# Fitting a nanobody to the F-box protein At1g70590

Let's begin with the surface our nanobody covers. It lies on the plant F-box protein At1g70590, or at least this portion of it, and consists mostly of helices, with a few loop residues. Acidic side chains sit beside hydrophobic patches, so keep both charge and shape in mind.

Here is the target sequence: MLFLKWGKRFKHGRGGVKANVDKALDSFLKGAALGSTLAMVDAGLLYWELGNQDEAIVLYLKAAELGDPSGQCNLGISYLQGSPF

And here is the starting nanobody: QVQLVESGGGLVQAGGSLRLSCAASGYTSSLSRMGWFRQAPGKEREGVAAMDLILDYALYADSVKGRFTISRDKGKNTVYLQMDSLKPEDTATYYCAARSIYALSSTDYQWGQGTQVTVSS

The two are predicted to dock like this:
């Protein structure tokens, strides 16, 4: 998926681009809006790292509802440390 | 920068209903959440309900589940809070709040002026 690939490039500063958190979020969230559970999980991981944990949990919740195993795993771990609200 | 305008507060008897509205204007294209917090005198501000705007996902505090319903009008950047079965303990100033997809903290909200909800017994 193109948005997932660009999100990872911006997150890590790869493929001739400088690392840029806002552009990584933009890319992952566009993928999430199109139904990509991989993008939901990647956006959630980035939000978790940044301290916006309630948004991360909601992204994991949605990925888990759609059957993504990484969404299910990250949701379980995140409830040990926070809440979606 | 986003401006938030609440409406719909008032005085109501216990068991009654109110509907709050919050209209967002200004730079609204990058909002991740809109929702409602409340604060009673002498208490800390607490979350009531929020709509996750990325995923269209409704969130509720345990104390209001089953009684309050949050919804949104996607075309108008407006969220609504339908409050049913109101109790005296719901008495508070209700604040609309919005947060950017670029917020780096879960507490980084922009706030409305607040609207009073008073529930008499």
């Amino acid at each position: 998926m193109l948005f997932l690939k660009w999100g990872k490039r911006f997150k890590h500063g790869r493929g001739g681009v400088k690392a840029n958190v806002d552009k990584a979020l933009d890319s992952f969230l566009k993928g999430a809006a199109l139904g990509s559970t991989l993008a939901m999980v990647d956006a959630g991981l980035l939000y978790w790292e940044l301290g916006n944990q309630d948004e991360a949990i909601v992204l994991y919740l949605k990925a888990a509802e759609l059957g993504d195993p990484s969404g299910q795993c990250n949701l379980g771990i995140s409830y040990l440390q926070g809440s979606p609200f | 920068q986003v401006q938030l305008v609440e409406s719909g507060g008032g005085l109501v008897q216990a068991g009654g209903s109110l509907r709050l509205s919050c209209a967002a204007s200004g730079y609204t294209s990058s909002l991740s959440r809109m929702g409602w917090f409340r604060q009673a005198p002498g208490k800390e501000r607490e979350g009531v309900a929020a709509m996750d705007l990325i995923l269209d996902y409704a969130l509720y505090a345990d104390s209001v589940k089953g009684r309050f319903t949050i919804s949104r009008d996607k075309g108008k950047n407006t969220v609504y809070l339908q409050m049913d079965s109101l109790k005296p303990e719901d008495t508070a100033t209700y604040y609309c709040a919005a947060r950017s997809i670029y917020a780096l903290s879960s507490t980084d909200y922009q706030w409305g002026q607040g609207t009073q909800v008073t529930v008499s017994s």

Residues are numbered sequentially along each chain, without an antibody numbering scheme. Nothing here has been assayed: every structure and every effect on binding is a model's prediction. A script chooses the mutations, and we compare each variant with the best design so far, which we call the parent sequence.

## 1. R33K and S105T

In the binder's CDR1, Arg33 forms salt bridges with target Asp54 and Glu55 and hydrogen bonds to the target backbone at Asp54 and Pro84. Binder Ser105, in CDR3, only grazes target Gly51 and Asn52.

The pair is predicted to be severely damaging, and no reliable pose emerges. Lysine keeps the charge but probably cannot reproduce arginine's spread of hydrogen bonds, although the threonine may contribute too.

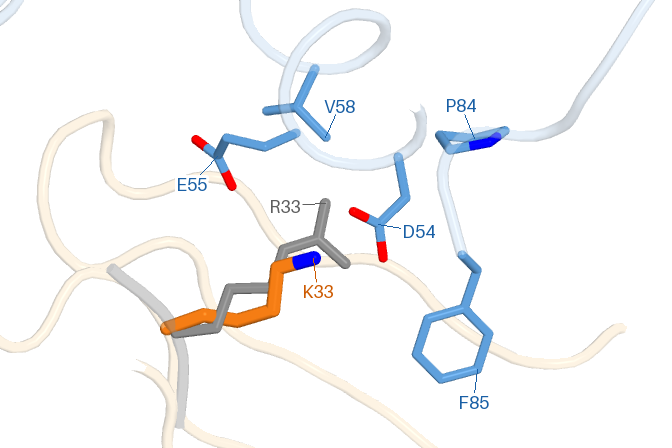
R33K is overlaid on the parent's pose, with the old side chain gray, the new one orange, and target Asp54, Glu55, Val58, Pro84 and Phe85 blue. Here and below, any dashes link polar atoms that lie close in one sampled model; a bond that most other predictions lack is treated as absent in the text.

## 2. R99K

Now try the same exchange in CDR3, where binder Arg99 hydrogen bonds to target Asn52 and pairs with target Asp54 and Glu55.

The modelled interaction gets stronger, and this variant becomes the parent sequence. Lysine keeps the links to Asn52 and Asp54 while simply resting against Glu55. Binder Ser32 and Tyr109 gain hydrogen bonds to target Glu55 and Asp54, respectively, so the slimmer side chain may let neighbours share these acids.

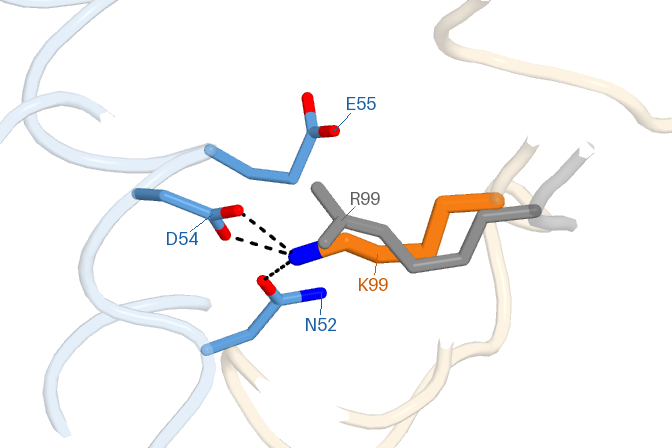
R99K is shown with target Asn52, Asp54 and Glu55.

## 3. S32I

This mutation replaces the CDR1 serine we just met, which hydrogen bonds to target Glu55.

The modelled interaction gets much weaker, with no dependable placement of the binder. Isoleucine has no hydroxyl, and its branched bulk may be too much for this spot.

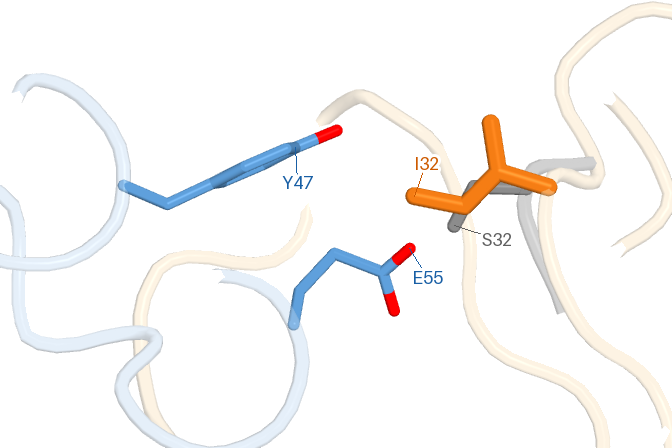
S32I appears beside target Tyr47 and Glu55.

## 4. L55I and K99H

Binder Leu55, in CDR2, lies against target Ala32, Val58, Leu59 and Lys62. Binder Lys99 engages target Asn52, Asp54 and Glu55.

Together, the mutations are predicted to be damaging. Isoleucine keeps most of the packing, but histidine scarcely reaches target Asn52 and Asp54. Being shorter and usually neutral, it is the likelier cause, though we cannot separate the two.

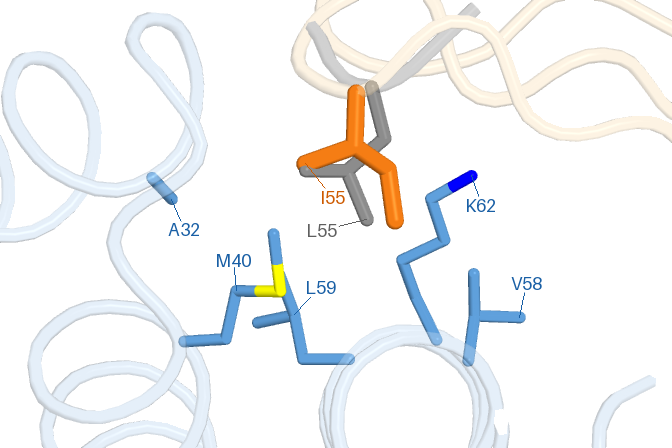
L55I sits among target Ala32, Met40, Val58, Leu59 and Lys62.

## 5. Y57M and Y102P

Here two binder tyrosines change. Tyr57 in CDR2 covers target Leu61, Lys62 and Glu65, while Tyr102 in CDR3 touches target Asp22 and hydrogen bonds to target Asp26.

The result is a weaker modelled interaction. Methionine still meets the same helix, and proline makes a backbone hydrogen bond to target Tyr47, but the bond to Asp26 disappears. Binder Ser32 and Arg33 also lose contacts, suggesting that the disturbance spreads to CDR1.

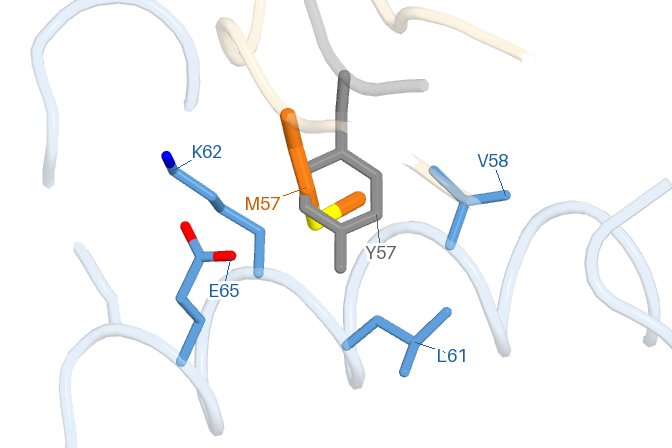
Y57M is drawn with target Val58, Leu61, Lys62 and Glu65.

## 6. R33Y and I101Q

We return to binder Arg33, the partner of target Asp54 and Glu55. Binder Ile101, in CDR3, leans on target Leu29 and bonds through its backbone to target Tyr47.

This variant is predicted to be highly damaging and yields no trustworthy pose. Removing a positive charge beside two acids is a plausible cause, but the polar glutamine might also pack poorly against leucine.

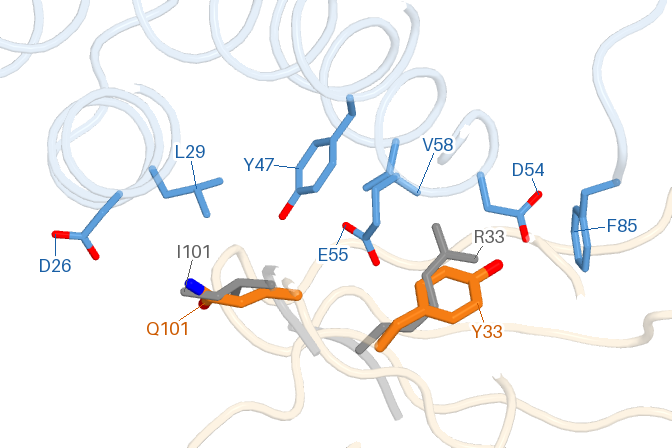
R33Y and I101Q are shown with target residues including Leu29, Tyr47, Asp54 and Glu55.

## 7. L55P and S106N

Binder Leu55 occupies the patch around target Ala32 and Leu59. In CDR3, binder Ser106 shares a backbone-to-backbone hydrogen bond with target Gly51.

The modelled interaction becomes far weaker, and the pose is too uncertain to read. Proline restricts the backbone and could distort CDR2, while asparagine could crowd the close approach to the target loop.

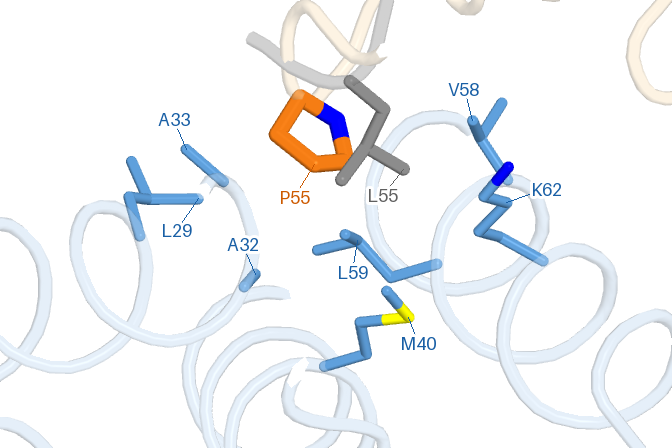
L55P appears with target residues including Ala32, Val58, Leu59 and Lys62.

## 8. D52E and I101K

Binder Asp52, in CDR2, touches target Val58 and sits near the like charge of target Glu55. Binder Ile101 contacts target Leu29 and Tyr47.

The combination is predicted to be advantageous, so both mutations join R99K in the parent sequence. Lys101 preserves isoleucine's contacts and adds a salt bridge to target Asp26. Notice how lysine can do two jobs, packing with its carbon chain and pairing with its charged tip. That may explain the gain, although binder Glu52 also adds packing against target Glu55 despite their like charges, and binder Leu104 now meets target Leu50.

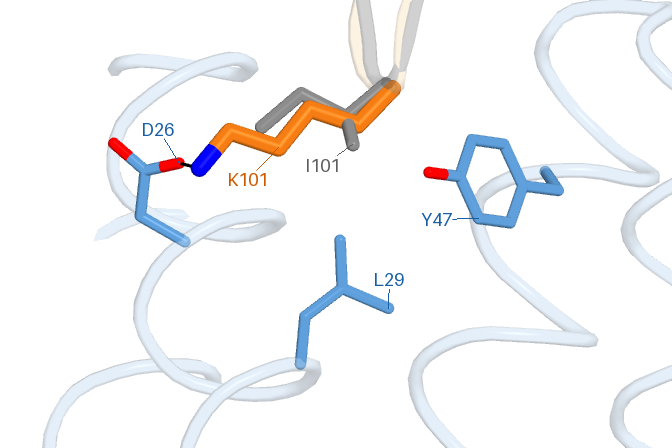
I101K is seen with target Asp26, Leu29 and Tyr47.

## 9. S32F

In this parent sequence, binder Ser32 has lost its hydrogen bond and only brushes target Glu55.

With phenylalanine, the modelled interaction gets much weaker. The ring reaches target Leu29 and binder Ser106 gains hydrogen bonds, while binder Leu104 leaves target Leu50. These contacts hardly explain so large a drop. Taken with S32I, it suggests that small size matters here more than the hydrogen bond.

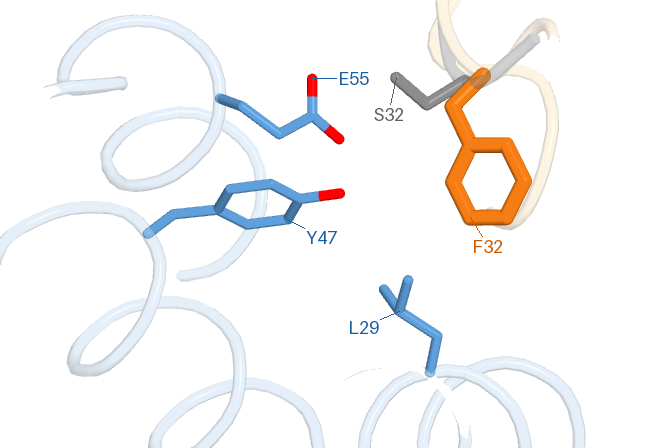
S32F is shown near target Leu29, Tyr47 and Glu55.

## 10. L59G and Y109F

The binder's own Leu59, in CDR2, nestles against target Val58, Pro84 and Phe85. Binder Tyr109, in CDR3, hydrogen bonds to target Asp54.

The predicted damage is large, and no convincing pose remains. Glycine removes a hydrophobic side chain and phenylalanine removes a bonding hydroxyl, so either loss, or both, could be responsible.

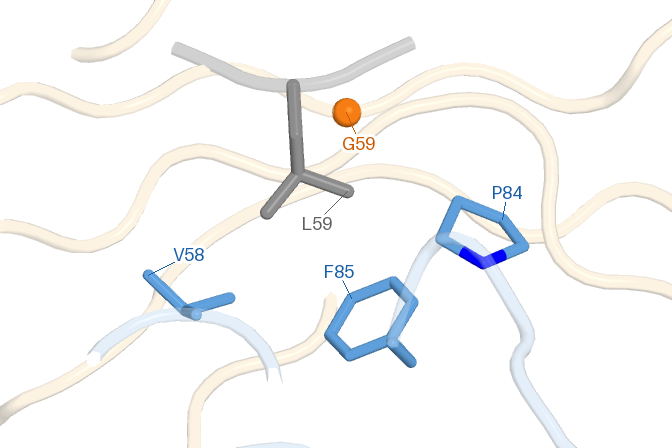
L59G is drawn with target Val58, Pro84 and Phe85.

## 11. A50L and Y102F

Binder Ala50, in CDR2, makes glancing contact with target Phe85. Binder Tyr102 lies along target Asp22 and Asp26, hydrogen bonding to the latter.

Here the modelled interaction gets weaker. Leucine does pack against target Phe85, but the new phenylalanine retains only the contact with target Asp22. As with Y102P, losing the bond to Asp26 is a reasonable explanation, though neither variant tests it alone.

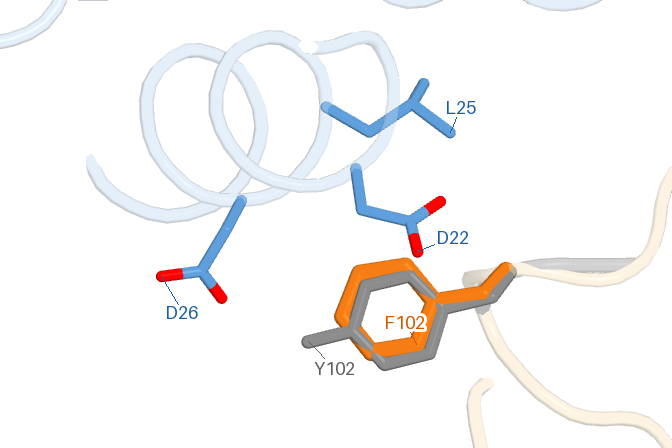
Y102F appears beside target Asp22, Leu25 and Asp26.

## 12. L55I and Y57P

Both mutations fall in CDR2. Binder Leu55 currently touches target Ala32, Met40, Leu59 and Lys62, and binder Tyr57 covers target Leu61 and Lys62.

The variant is predicted to be damaging. Isoleucine trades target Met40 and Lys62 for Val58, which proline only skims. The loop probably suffers from covering less of the helix.

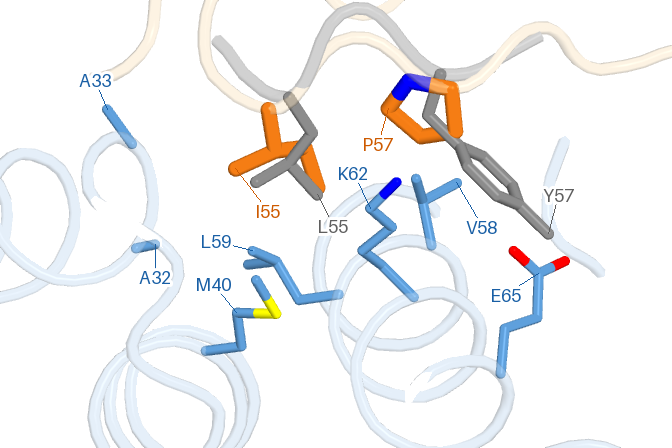
L55I and Y57P are shown with target residues including Ala32, Met40, Val58 and Lys62.

## 13. E52H and L59F

Binder Glu52 rests against target Glu55 and Val58, and binder Leu59 against target Val58, Pro84 and Phe85.

This time the modelled interaction gets stronger, and both mutations enter the parent sequence. His52 replaces a like-charge encounter with a hydrogen bond to target Glu55, and binder Ser32 regains its bond to that acid. Phe59 keeps leucine's partners, while binder Phe37, in the framework, joins in against target Phe85. Reduced repulsion and fuller packing may both help.

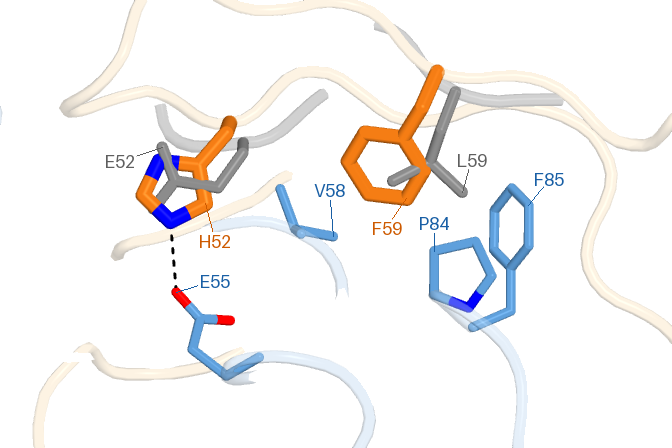
L59F and E52H are seen with target Glu55, Val58, Pro84 and Phe85.

## 14. F59L and K99R

These mutations restore two starting residues. Binder Phe59 covers target Val58, Pro84 and Phe85, and binder Lys99 bonds to target Asn52 and Asp54.

Going back is predicted to be very damaging. Leucine touches the same partners, and arginine even adds a salt bridge to target Glu55, but binder Phe37 and Tyr57 lose contact with target Phe85 and Val58, respectively. The size of the drop is not obvious from these changes, though its direction agrees with the earlier preference for lysine.

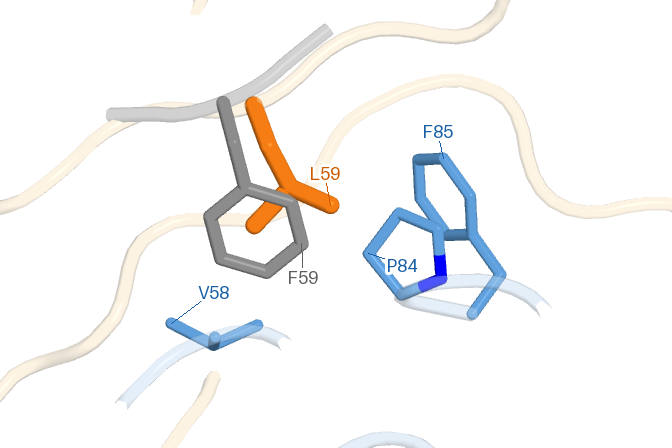
F59L is shown beside target Val58, Pro84 and Phe85.

## 15. L55I and F59D

Consider two hydrophobic contacts: binder Leu55 with the patch around target Ala32 and Met40, and binder Phe59 with target Val58, Pro84 and Phe85.

Changing both makes the modelled interaction weaker. Isoleucine exchanges target Met40 for Val58, aspartate retains only target Phe85, and binder Arg33 loses several contacts, including its salt bridge to target Glu55. A carboxylate probably suits this greasy patch poorly, especially with target acids nearby, though isoleucine may share the cost.

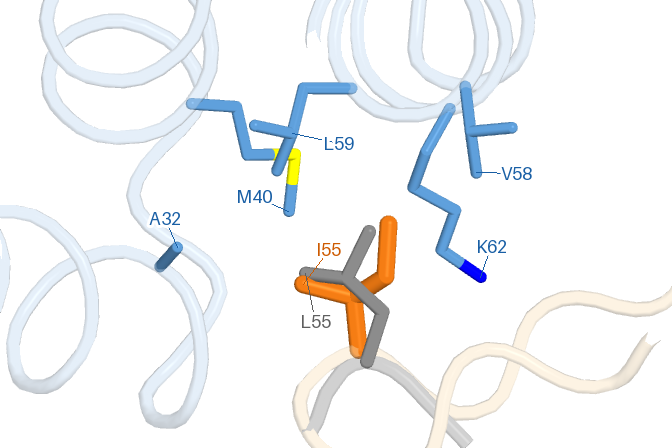
L55I is drawn among target Ala32, Met40, Val58, Leu59 and Lys62.

## 16. A103L

Binder Ala103, in CDR3, uses its backbone to hydrogen bond to target Asn52.

Leucine is predicted to be tolerated, with no clear gain, so the parent sequence keeps alanine. The new residue packs against target Leu25, Tyr47, Leu50 and Asn52, and its backbone bonds to target Asp22. Meanwhile, binder Ser106 and Tyr109 lose their hydrogen bonds to target Gly51 and Asp54. The gains and losses seem to cancel.

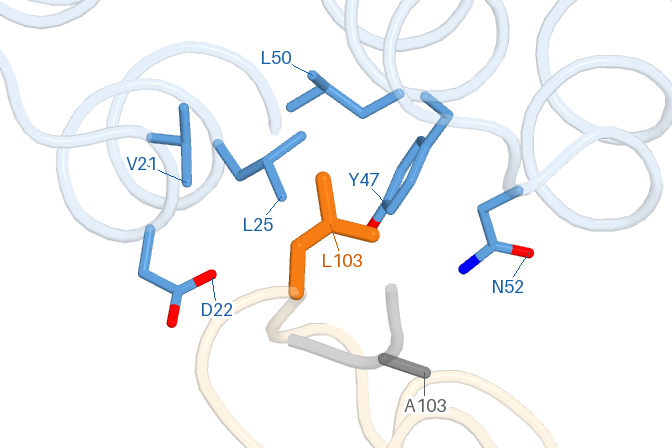
A103L appears with target residues including Leu25, Tyr47, Leu50 and Asn52.

## 17. Y57Q and Y109F

Binder Tyr57 now lies across target Val58, Leu61 and Lys62, while binder Tyr109 hydrogen bonds to target Asp54.

The modelled interaction gets far weaker. Glutamine hardly reaches the helix, and phenylalanine instead contacts target Phe85. New contacts appear elsewhere, but binder Ser32 and Arg33 both lose hydrogen bonds. Lost packing and a rearranged polar network are both plausible causes.

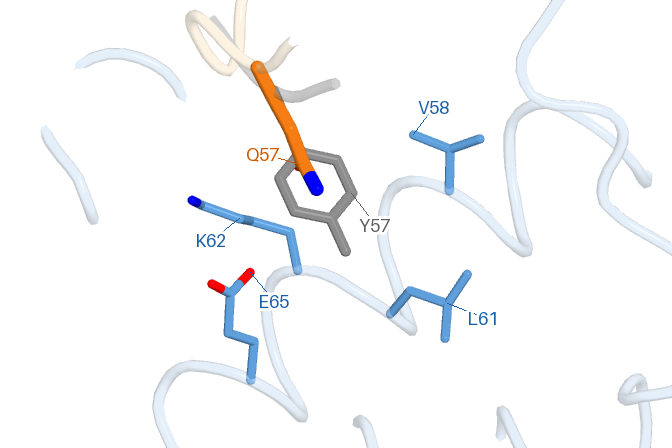
Y57Q is shown with target Val58, Leu61, Lys62 and Glu65.

## What this target wants from a binder

The best design is variant 13, which carries D52H, L59F, R99K and I101K relative to the start. Its modelled interaction is much stronger than the starting nanobody's, and its interface is predicted with confidence.

Here is its sequence: QVQLVESGGGLVQAGGSLRLSCAASGYTSSLSRMGWFRQAPGKEREGVAAMHLILDYAFYADSVKGRFTISRDKGKNTVYLQMDSLKPEDTATYYCAAKSKYALSSTDYQWGQGTQVTVSS

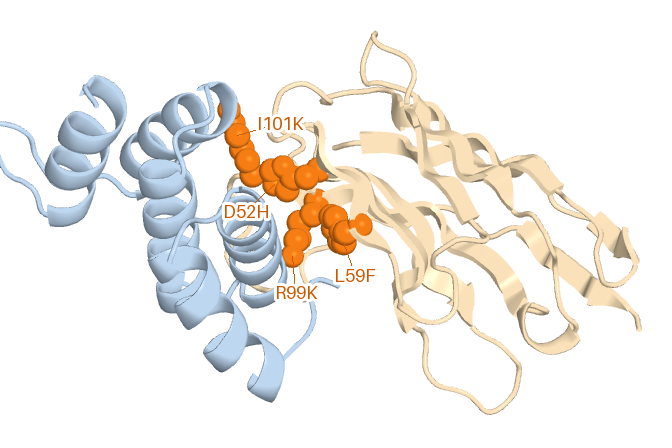
The whole complex shows the target in pale blue and the binder in pale orange, with side chains that differ from the start as orange spheres.

So what should you take away? Facing target Asp54 and Glu55, the predictions favor positive charges and hydrogen bond donors on the binder: Arg33, Lys99, His52 and Tyr109, with a small serine at position 32. Arginine and lysine do not appear interchangeable. Near target Asp26, they favor binder Lys101 and Tyr102.

For the hydrophobic surface, they favor binder Leu55 against target Ala32 and Met40, binder Tyr57 along target Leu61 and Lys62, and binder Phe59 against target Val58, Pro84 and Phe85. Binder position 103 accepts alanine or leucine.

Many of these preferences come from paired mutations, so hold them with some caution. On the binder, the predictions argue against bulk at position 32, proline at 55, 57 or 102, glycine or an acid at 59, and removing the hydroxyls at 102 and 109. Above all, they favor contacts that leave the network around the target's acids largely intact.